Client: A tryptophan sits on a loop at the site I want to bind, in the thioredoxin domain of the Caenorhabditis elegans protein disulfide-isomerase A6 homolog.

The target is: MYSKKDDVVELTEANFQSKVINSDDIWIVEFYAPWCGHCKSLVPEYKKAASALKGVAKVGAVDMTQHQSVGGPYNVQGFPTLKIFGADKKKPTDYNGQRTAQAIADSVLAEAK

My starting minibinder, of 68 residues, is: SRRRRRNRRYRRRERRLFLRLGRRHGMDVDDMSDDEIDQAVDMFVDLLERNGGDESKEDELFARFVIN

Modelled complex:
């Protein structure tokens, strides 16, 4: 769903701790499954949000069919699930706003302040 | 118990349930490969188990699973 050409960072069991948790950056993270229709629909807007947030915040995605353990601490029960990892990486917040690039970017920018 | 949910007899019943629920909730299951369906079934069964395995909650949990 996301490629290395995207500004969306692929997050895995191997890199989630170092890239998100042990980071001073504000992150928004999508937990997704490739076969999920709403996840497929989100892709173009999520890519736009990642491009808009370059230099301000990080945008990542976890393929839960391959990296299910990453979602365990956050009780991910459905897809997509969007969580913002702000200053307190132990207490991410759910993003339940509109799934448009503008709304996502605005919410992440508000957290960065 | 948990291994029984993954044996072939339980797998066929779980797969049929998943496909029925998927069609009911507008999921395009006909575009999914057998491997994708198997992954989705495993994940949904784990969700059902974590929520107590209550059959009366299957529709609610499925909606959350795919419409979240």
């Amino acid at each position: 769903m996301y490629s290395k050409k995207d500004d969306v960072v692929e997050l895995t069991e191997a890199n989630f701790q170092s890239k998100v948790i042990n980071s001073d950056d504000i992150w928004i993270v999508e937990f997704y499954a490739p076969w999920c229709g709403h996840c497929k629909s989100l892709v173009p807007e999520y890519k736009k949000a990642a491009s808009a947030l370059k230099g301000v915040a990080k945008v990542g995605a976890v393929d839960m069919t391959q990296h299910q353990s990453v979602g365990g601490p956050y009780n991910v029960q459905g897809f997509p699930t969007l969580k913002i990892f702000g200053a307190d990486k132990k207490k991410p917040t759910d993003y339940n706003g509109q799934r448009t690039a503008q709304a996502i970017a605005d919410s992440v920018l508000a957290e960065a302040k | 118990s948990r291994r029984r949910r993954r044996n072939r007899r339980y797998r066929r019943r779980e797969r049929r349930l998943f496909l029925r629920l998927g069609r009911r909730h507008g999921m395009d299951v006909d575009d999914m490969s057998d491997d994708e369906i198997d992954q989705a079934v495993d994940m949904f069964v784990d969700l059902l188990e974590r929520n107590g395995g209550d059959e009366s909650k299957e529709d609610e949990l499925f909606a959350r699973f795919v419409i979240n």

How do they meet?

Consultant: Every structure here, like every gain, loss or lack of change, is computed rather than measured. That tryptophan, target W35, touches binder M27, M32, E36, A40 and F65. On the binder's second helix, M43 lies against target M64 and F79, and L47 against target Q77. Binder F65, R64 and N68 supply hydrogen bonds.

Client: What comes of changing the binder's M to W at position 43 and R to F at position 50, both in helix 2?

Consultant: The pair is predicted to weaken binding. M43 rests on target M64 and F79, while R50 only grazes target N75 to Q77. With both aromatics, the candidate has no reliable placement. Crowding at 43 is plausible, but neither substitution is isolated.

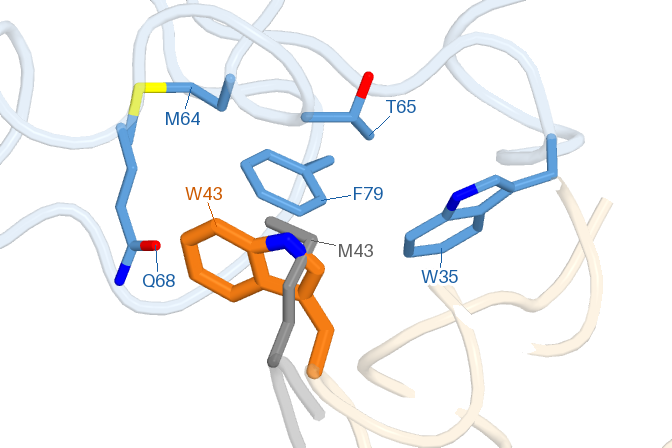
M to W at position 43 near target M64 and F79, with the old side chain gray, the new one orange and target residues blue. The close-ups each come from a single predicted structure, whose polar contacts are dashed; the text goes by what most predictions agree on, which may be fewer bonds.

Client: And Q to M at position 39, in the same helix?

Consultant: That is expected to hurt. Q39 only brushes target W35 and T65, yet methionine leaves the binding arrangement uncertain. Such light contacts don't explain the loss.

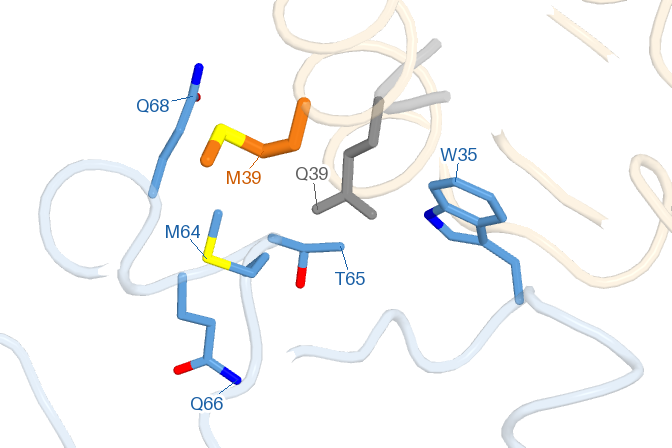
Q to M at position 39, with target W35 and T65.

Client: How about L to Q at position 47 with N to W at position 68, the terminal residue?

Consultant: Together they are predicted to be harmful. L47 leans on target Q77. N68 lies against target G78 and F79 and hydrogen-bonds with P80, T81 and R99. The candidate cannot be placed with confidence. Tryptophan may be unable to reproduce asparagine's compact polar contacts, though losing the leucine could also matter.

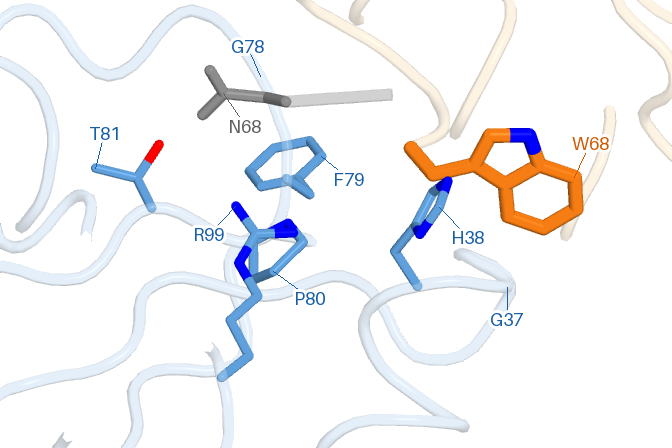
N to W at position 68, overlaid on the earlier design's pose, near target F79, P80 and T81.

Client: Suppose we take E to R at position 36, Q to R at position 39 and R to P at position 64?

Consultant: Predicted binding weakens. E36 and, faintly, Q39 touch target W35, while R64 hydrogen-bonds to target Q77. The new contacts are uncertain. Proline lacks the backbone NH that a helix uses and may distort helix 3, but the arginines could share the blame.

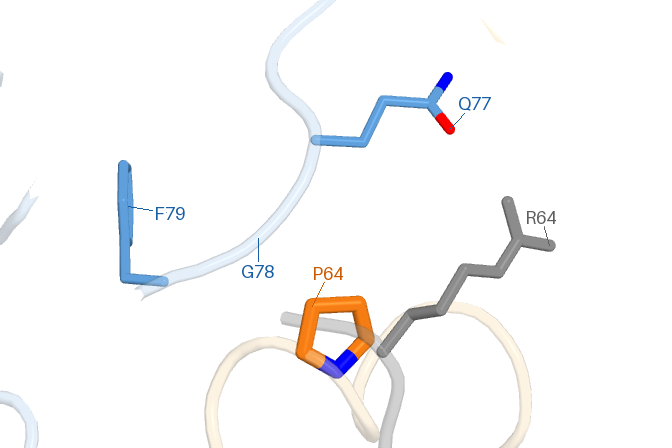
R to P at position 64, overlaid on the earlier design's pose, beside target Q77 and F79.

Client: What about R to Q at position 50 alone?

Consultant: It is predicted to be harmless, with no gain, so the starting design remains the parent. R50 only skims target N75, V76 and Q77, which may explain the tolerance, although the candidate's placement is doubtful.

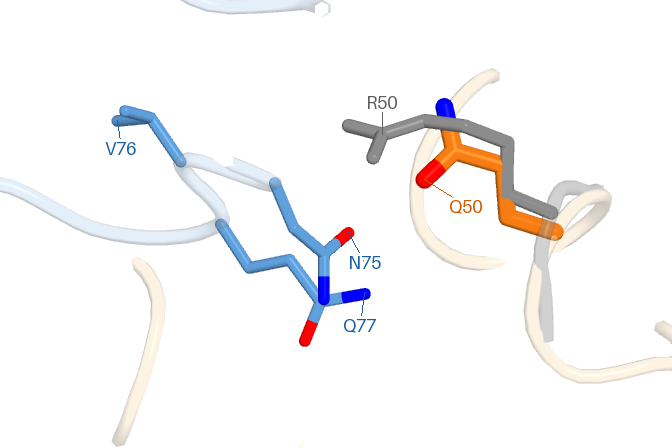
R to Q at position 50, with target N75, V76 and Q77.

Client: And L to S at position 47?

Consultant: Serine is expected to hurt. Leucine rests against target Q77, and without it no dependable arrangement emerges. A small polar group probably cannot replace that nonpolar surface.

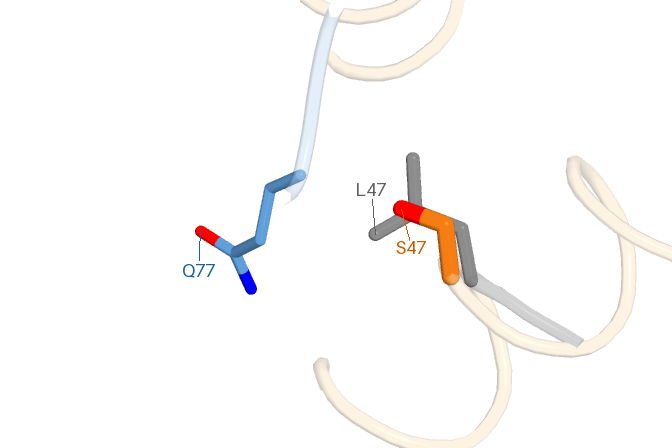
L to S at position 47, beside target Q77.

Client: What of L to I at position 19, L to V at position 47 and I to S at position 67?

Consultant: This set is predicted to strengthen binding and becomes the parent. Position 19, in helix 1, has no lasting target contact either way. V47 keeps the contact with target Q77, and S67, in the tail, settles against target H38, which isoleucine only grazes. Binder N51 replaces R64 as a hydrogen-bond partner of Q77, and binder N68 gains a backbone bond with target F79. Smaller side chains may let the binder seat better, but no single substitution can take the credit.

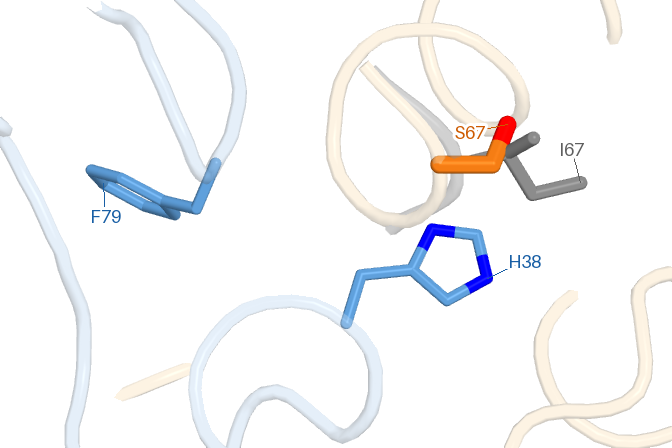
I to S at position 67, with target H38 and F79.

Client: How does D to Q at position 46, in helix 2, fare?

Consultant: Predicted binding is about unchanged, so the parent keeps D46. Aspartate hardly reaches target Q68, whereas the longer glutamine hydrogen-bonds to it. That bond may merely replace bonds to water.

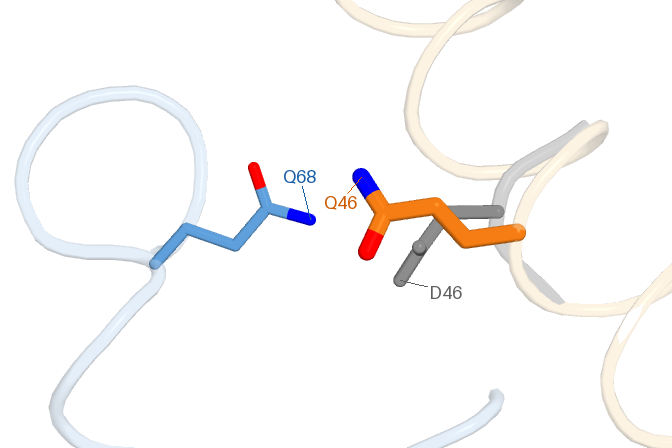
D to Q at position 46, beside target Q68.

Client: And A to Y at position 40, in that helix too?

Consultant: It is expected to hurt badly. Alanine's methyl group sits against target W35, and with tyrosine there is no convincing fit. The space probably cannot hold a ring.

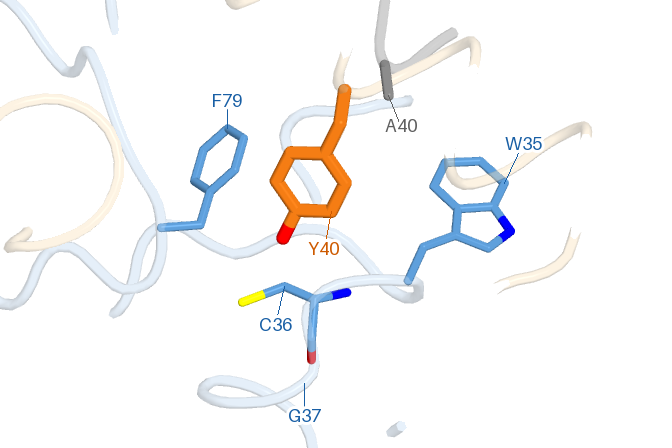
A to Y at position 40, with target W35, C36 and F79.

Client: What does M to L at position 43 do?

Consultant: It is predicted to be helpful and is carried forward. Leucine keeps methionine's contacts with target M64, T65 and F79 and adds Q68. Elsewhere, the backbone of binder N68 gains a hydrogen bond to target H38, while binder E36 loses its contact with target W35. Leucine is branched and less flexible, so it may fill this largely nonpolar patch more neatly.

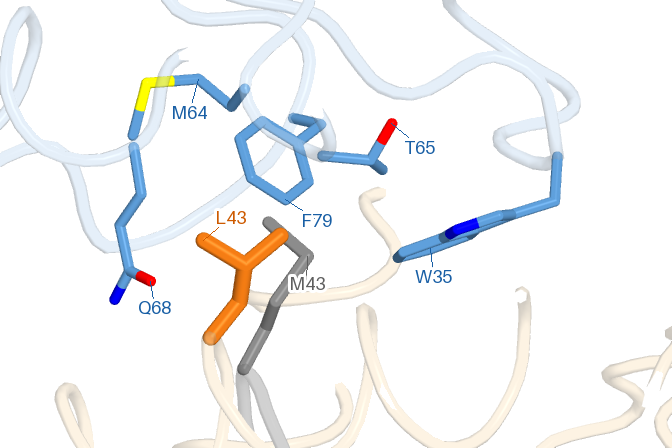
M to L at position 43, among target M64, T65, Q68 and F79.

Client: Consider M to Y at position 32, V to Q at position 47 and R to H at position 50.

Consultant: They are predicted to weaken binding sharply. In the parent, loop residue M32 covers target W35, V47 meets target Q77, and R50 brushes target G72, N75 and Q77. The candidate's position on the target is unresolved. Disturbing two nonpolar contacts at once may be responsible, but the effects cannot be separated.

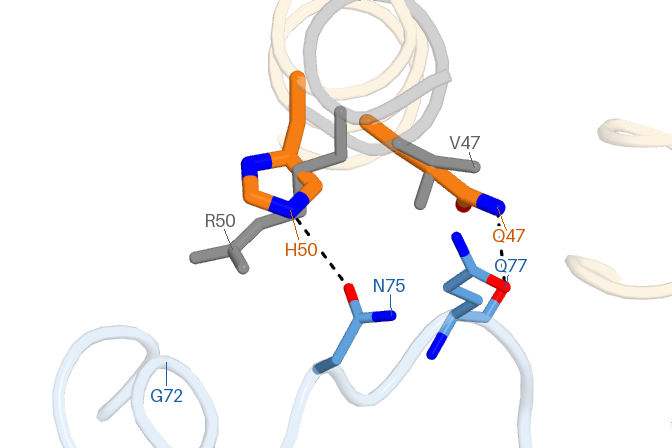
R to H at position 50 and V to Q at position 47, near target G72, N75 and Q77.

Client: What about R to F at position 5 with M to L at position 27, both in loops?

Consultant: The pair is expected to help, and both join the parent. Neither residue at 5 holds a target contact, while L27 lies against target W35 as methionine does. Leucine may suit the ring better, but the unchanged contacts don't reveal which substitution matters.

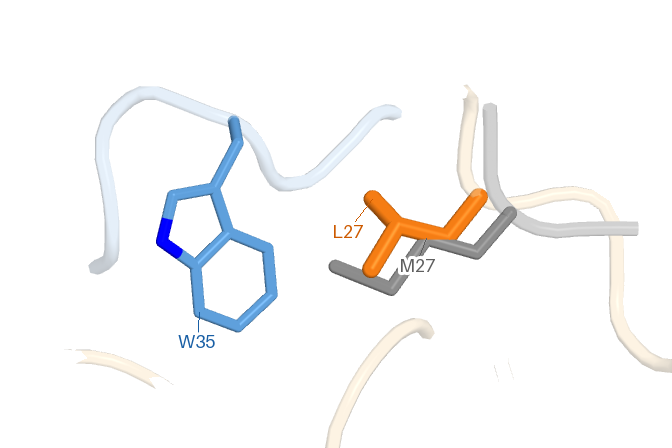
M to L at position 27, beside target W35.

Client: And N to S at position 51, in helix 2?

Consultant: That is predicted to be harmful. Both residues hydrogen-bond to target Q77, so the contacts alone don't explain it. The shorter serine may make the bond with poorer geometry.

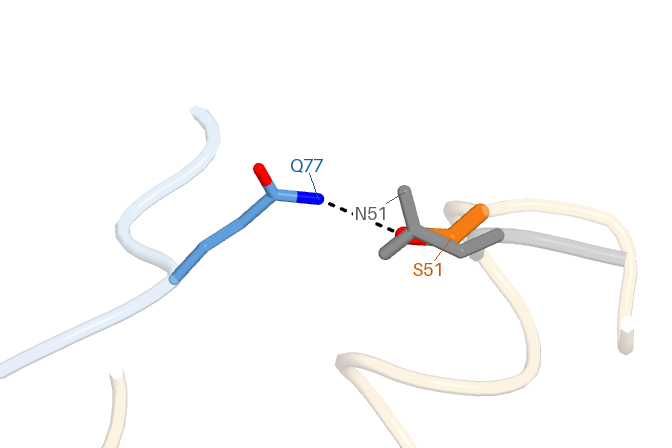
N to S at position 51, beside target Q77.

Client: How about V to I at position 66, in helix 3?

Consultant: Isoleucine is predicted to strengthen binding and is kept. Both side chains touch target W35, and the extra carbon probably covers more of its broad ring.

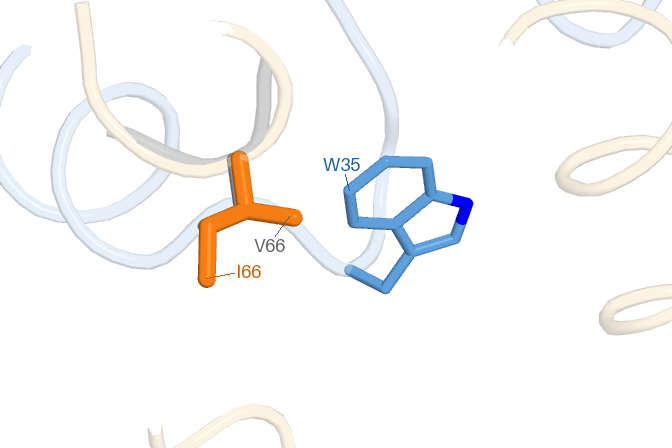
V to I at position 66, beside target W35.

Client: What happens with L to E at position 43?

Consultant: Predicted binding weakens greatly. Leucine nestles among target M64, T65, Q68 and F79, whereas the glutamate candidate has no trustworthy placement. Burying a charge beside methionine and phenylalanine is likely to be costly.

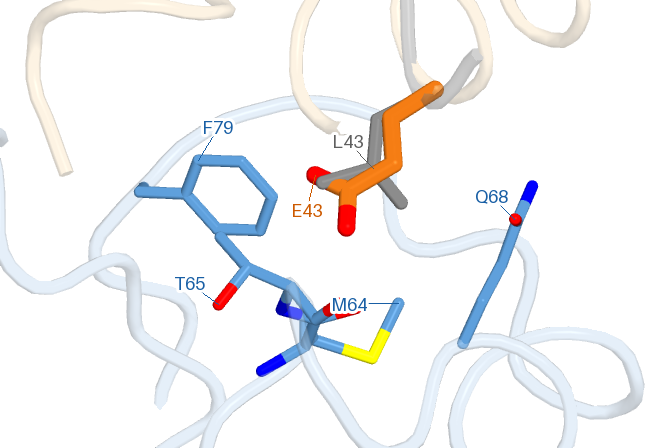
L to E at position 43, overlaid on the parent's pose, among target M64, T65, Q68 and F79.

Client: And R to V at position 50, F to V at position 65 and N to S at position 68?

Consultant: That combination is predicted to be very harmful. In this parent, R50 hydrogen-bonds to target N75. F65 spans target W35 and F79, and both F65 and N68 pair their backbones with that of F79. No clear complex emerges for the candidate. Backbone bonds need no particular side chain, but the smaller residues may remove the packing that holds them in line. Each substitution's share is unknown.

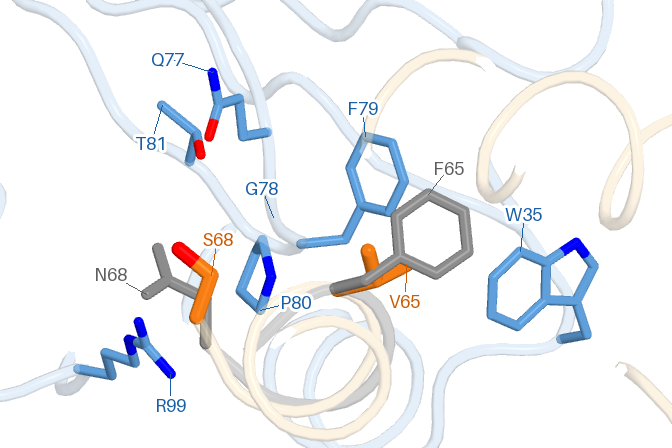
N to S at position 68 and F to V at position 65, near target W35, F79 and P80.

Client: What does D to L at position 46 give?

Consultant: It is expected to hurt. Leucine rests against target Q68, which aspartate scarcely touches, so added contact is no guarantee of a gain. Since glutamine is tolerated here, the position may prefer a polar residue.

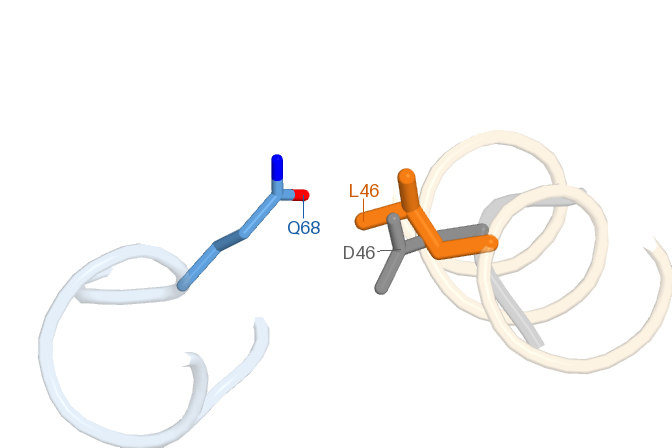
D to L at position 46, beside target Q68.

Client: And M to Q at position 32?

Consultant: This is predicted to weaken binding severely. Methionine lies against target W35, while glutamine makes only glancing contact. The two are similar in size, which suggests that the ring needs methionine's nonpolar character.

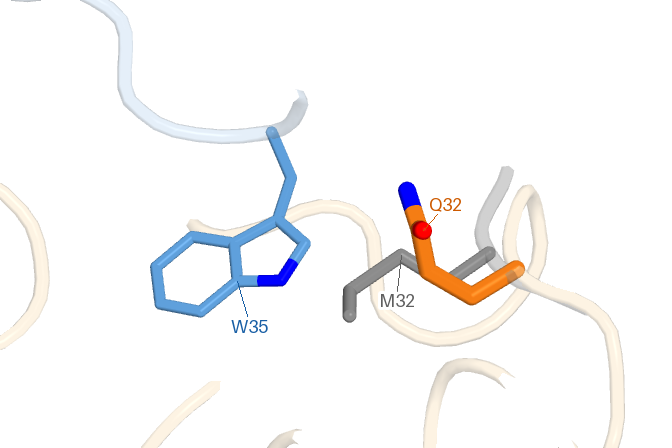
M to Q at position 32, beside target W35.

Client: Which design comes out best overall?

Consultant: The parent carrying F5, I19, L27, L43, V47, I66 and S67, which is predicted to bind far better than the start and has a confidently modelled interface.

Its sequence is: SRRRFRNRRYRRRERRLFIRLGRRHGLDVDDMSDDEIDQAVDLFVDVLERNGGDESKEDELFARFISN

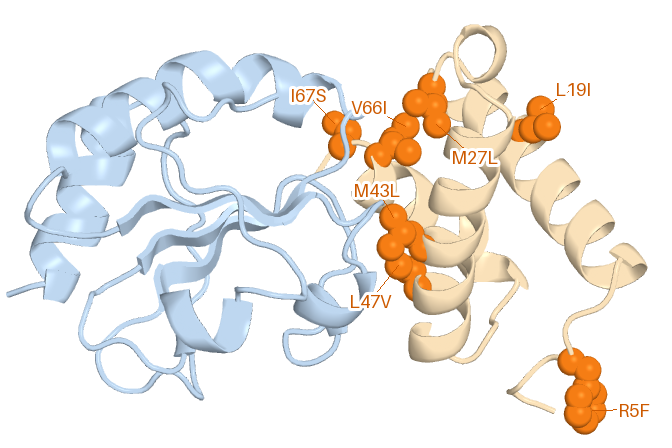
The whole final complex, with the target pale blue, the binder pale orange and side chains that differ from the start as orange spheres.

Client: So what does this target want from a binder?

Consultant: The predictions favor a nonpolar surround for target W35: methionine at binder position 32, a small alanine at 40 and isoleucine at 66, alongside L27 and F65. They favor leucine at 43 against target M64 and F79. Beside target Q77, they prefer an aliphatic residue such as valine at 47 and a hydrogen-bonding asparagine at 51. The best design also pairs the backbones of F65 and N68 with target F79 and hydrogen-bonds S67 to target H38, though these positions, like 27, change only in combinations.

They argue against bulk at 40, glutamate at 43, polar replacements at 32 or 47, and leucine at 46. Among single substitutions, the predicted gains come from modest reshaping of nonpolar side chains that already touch the target.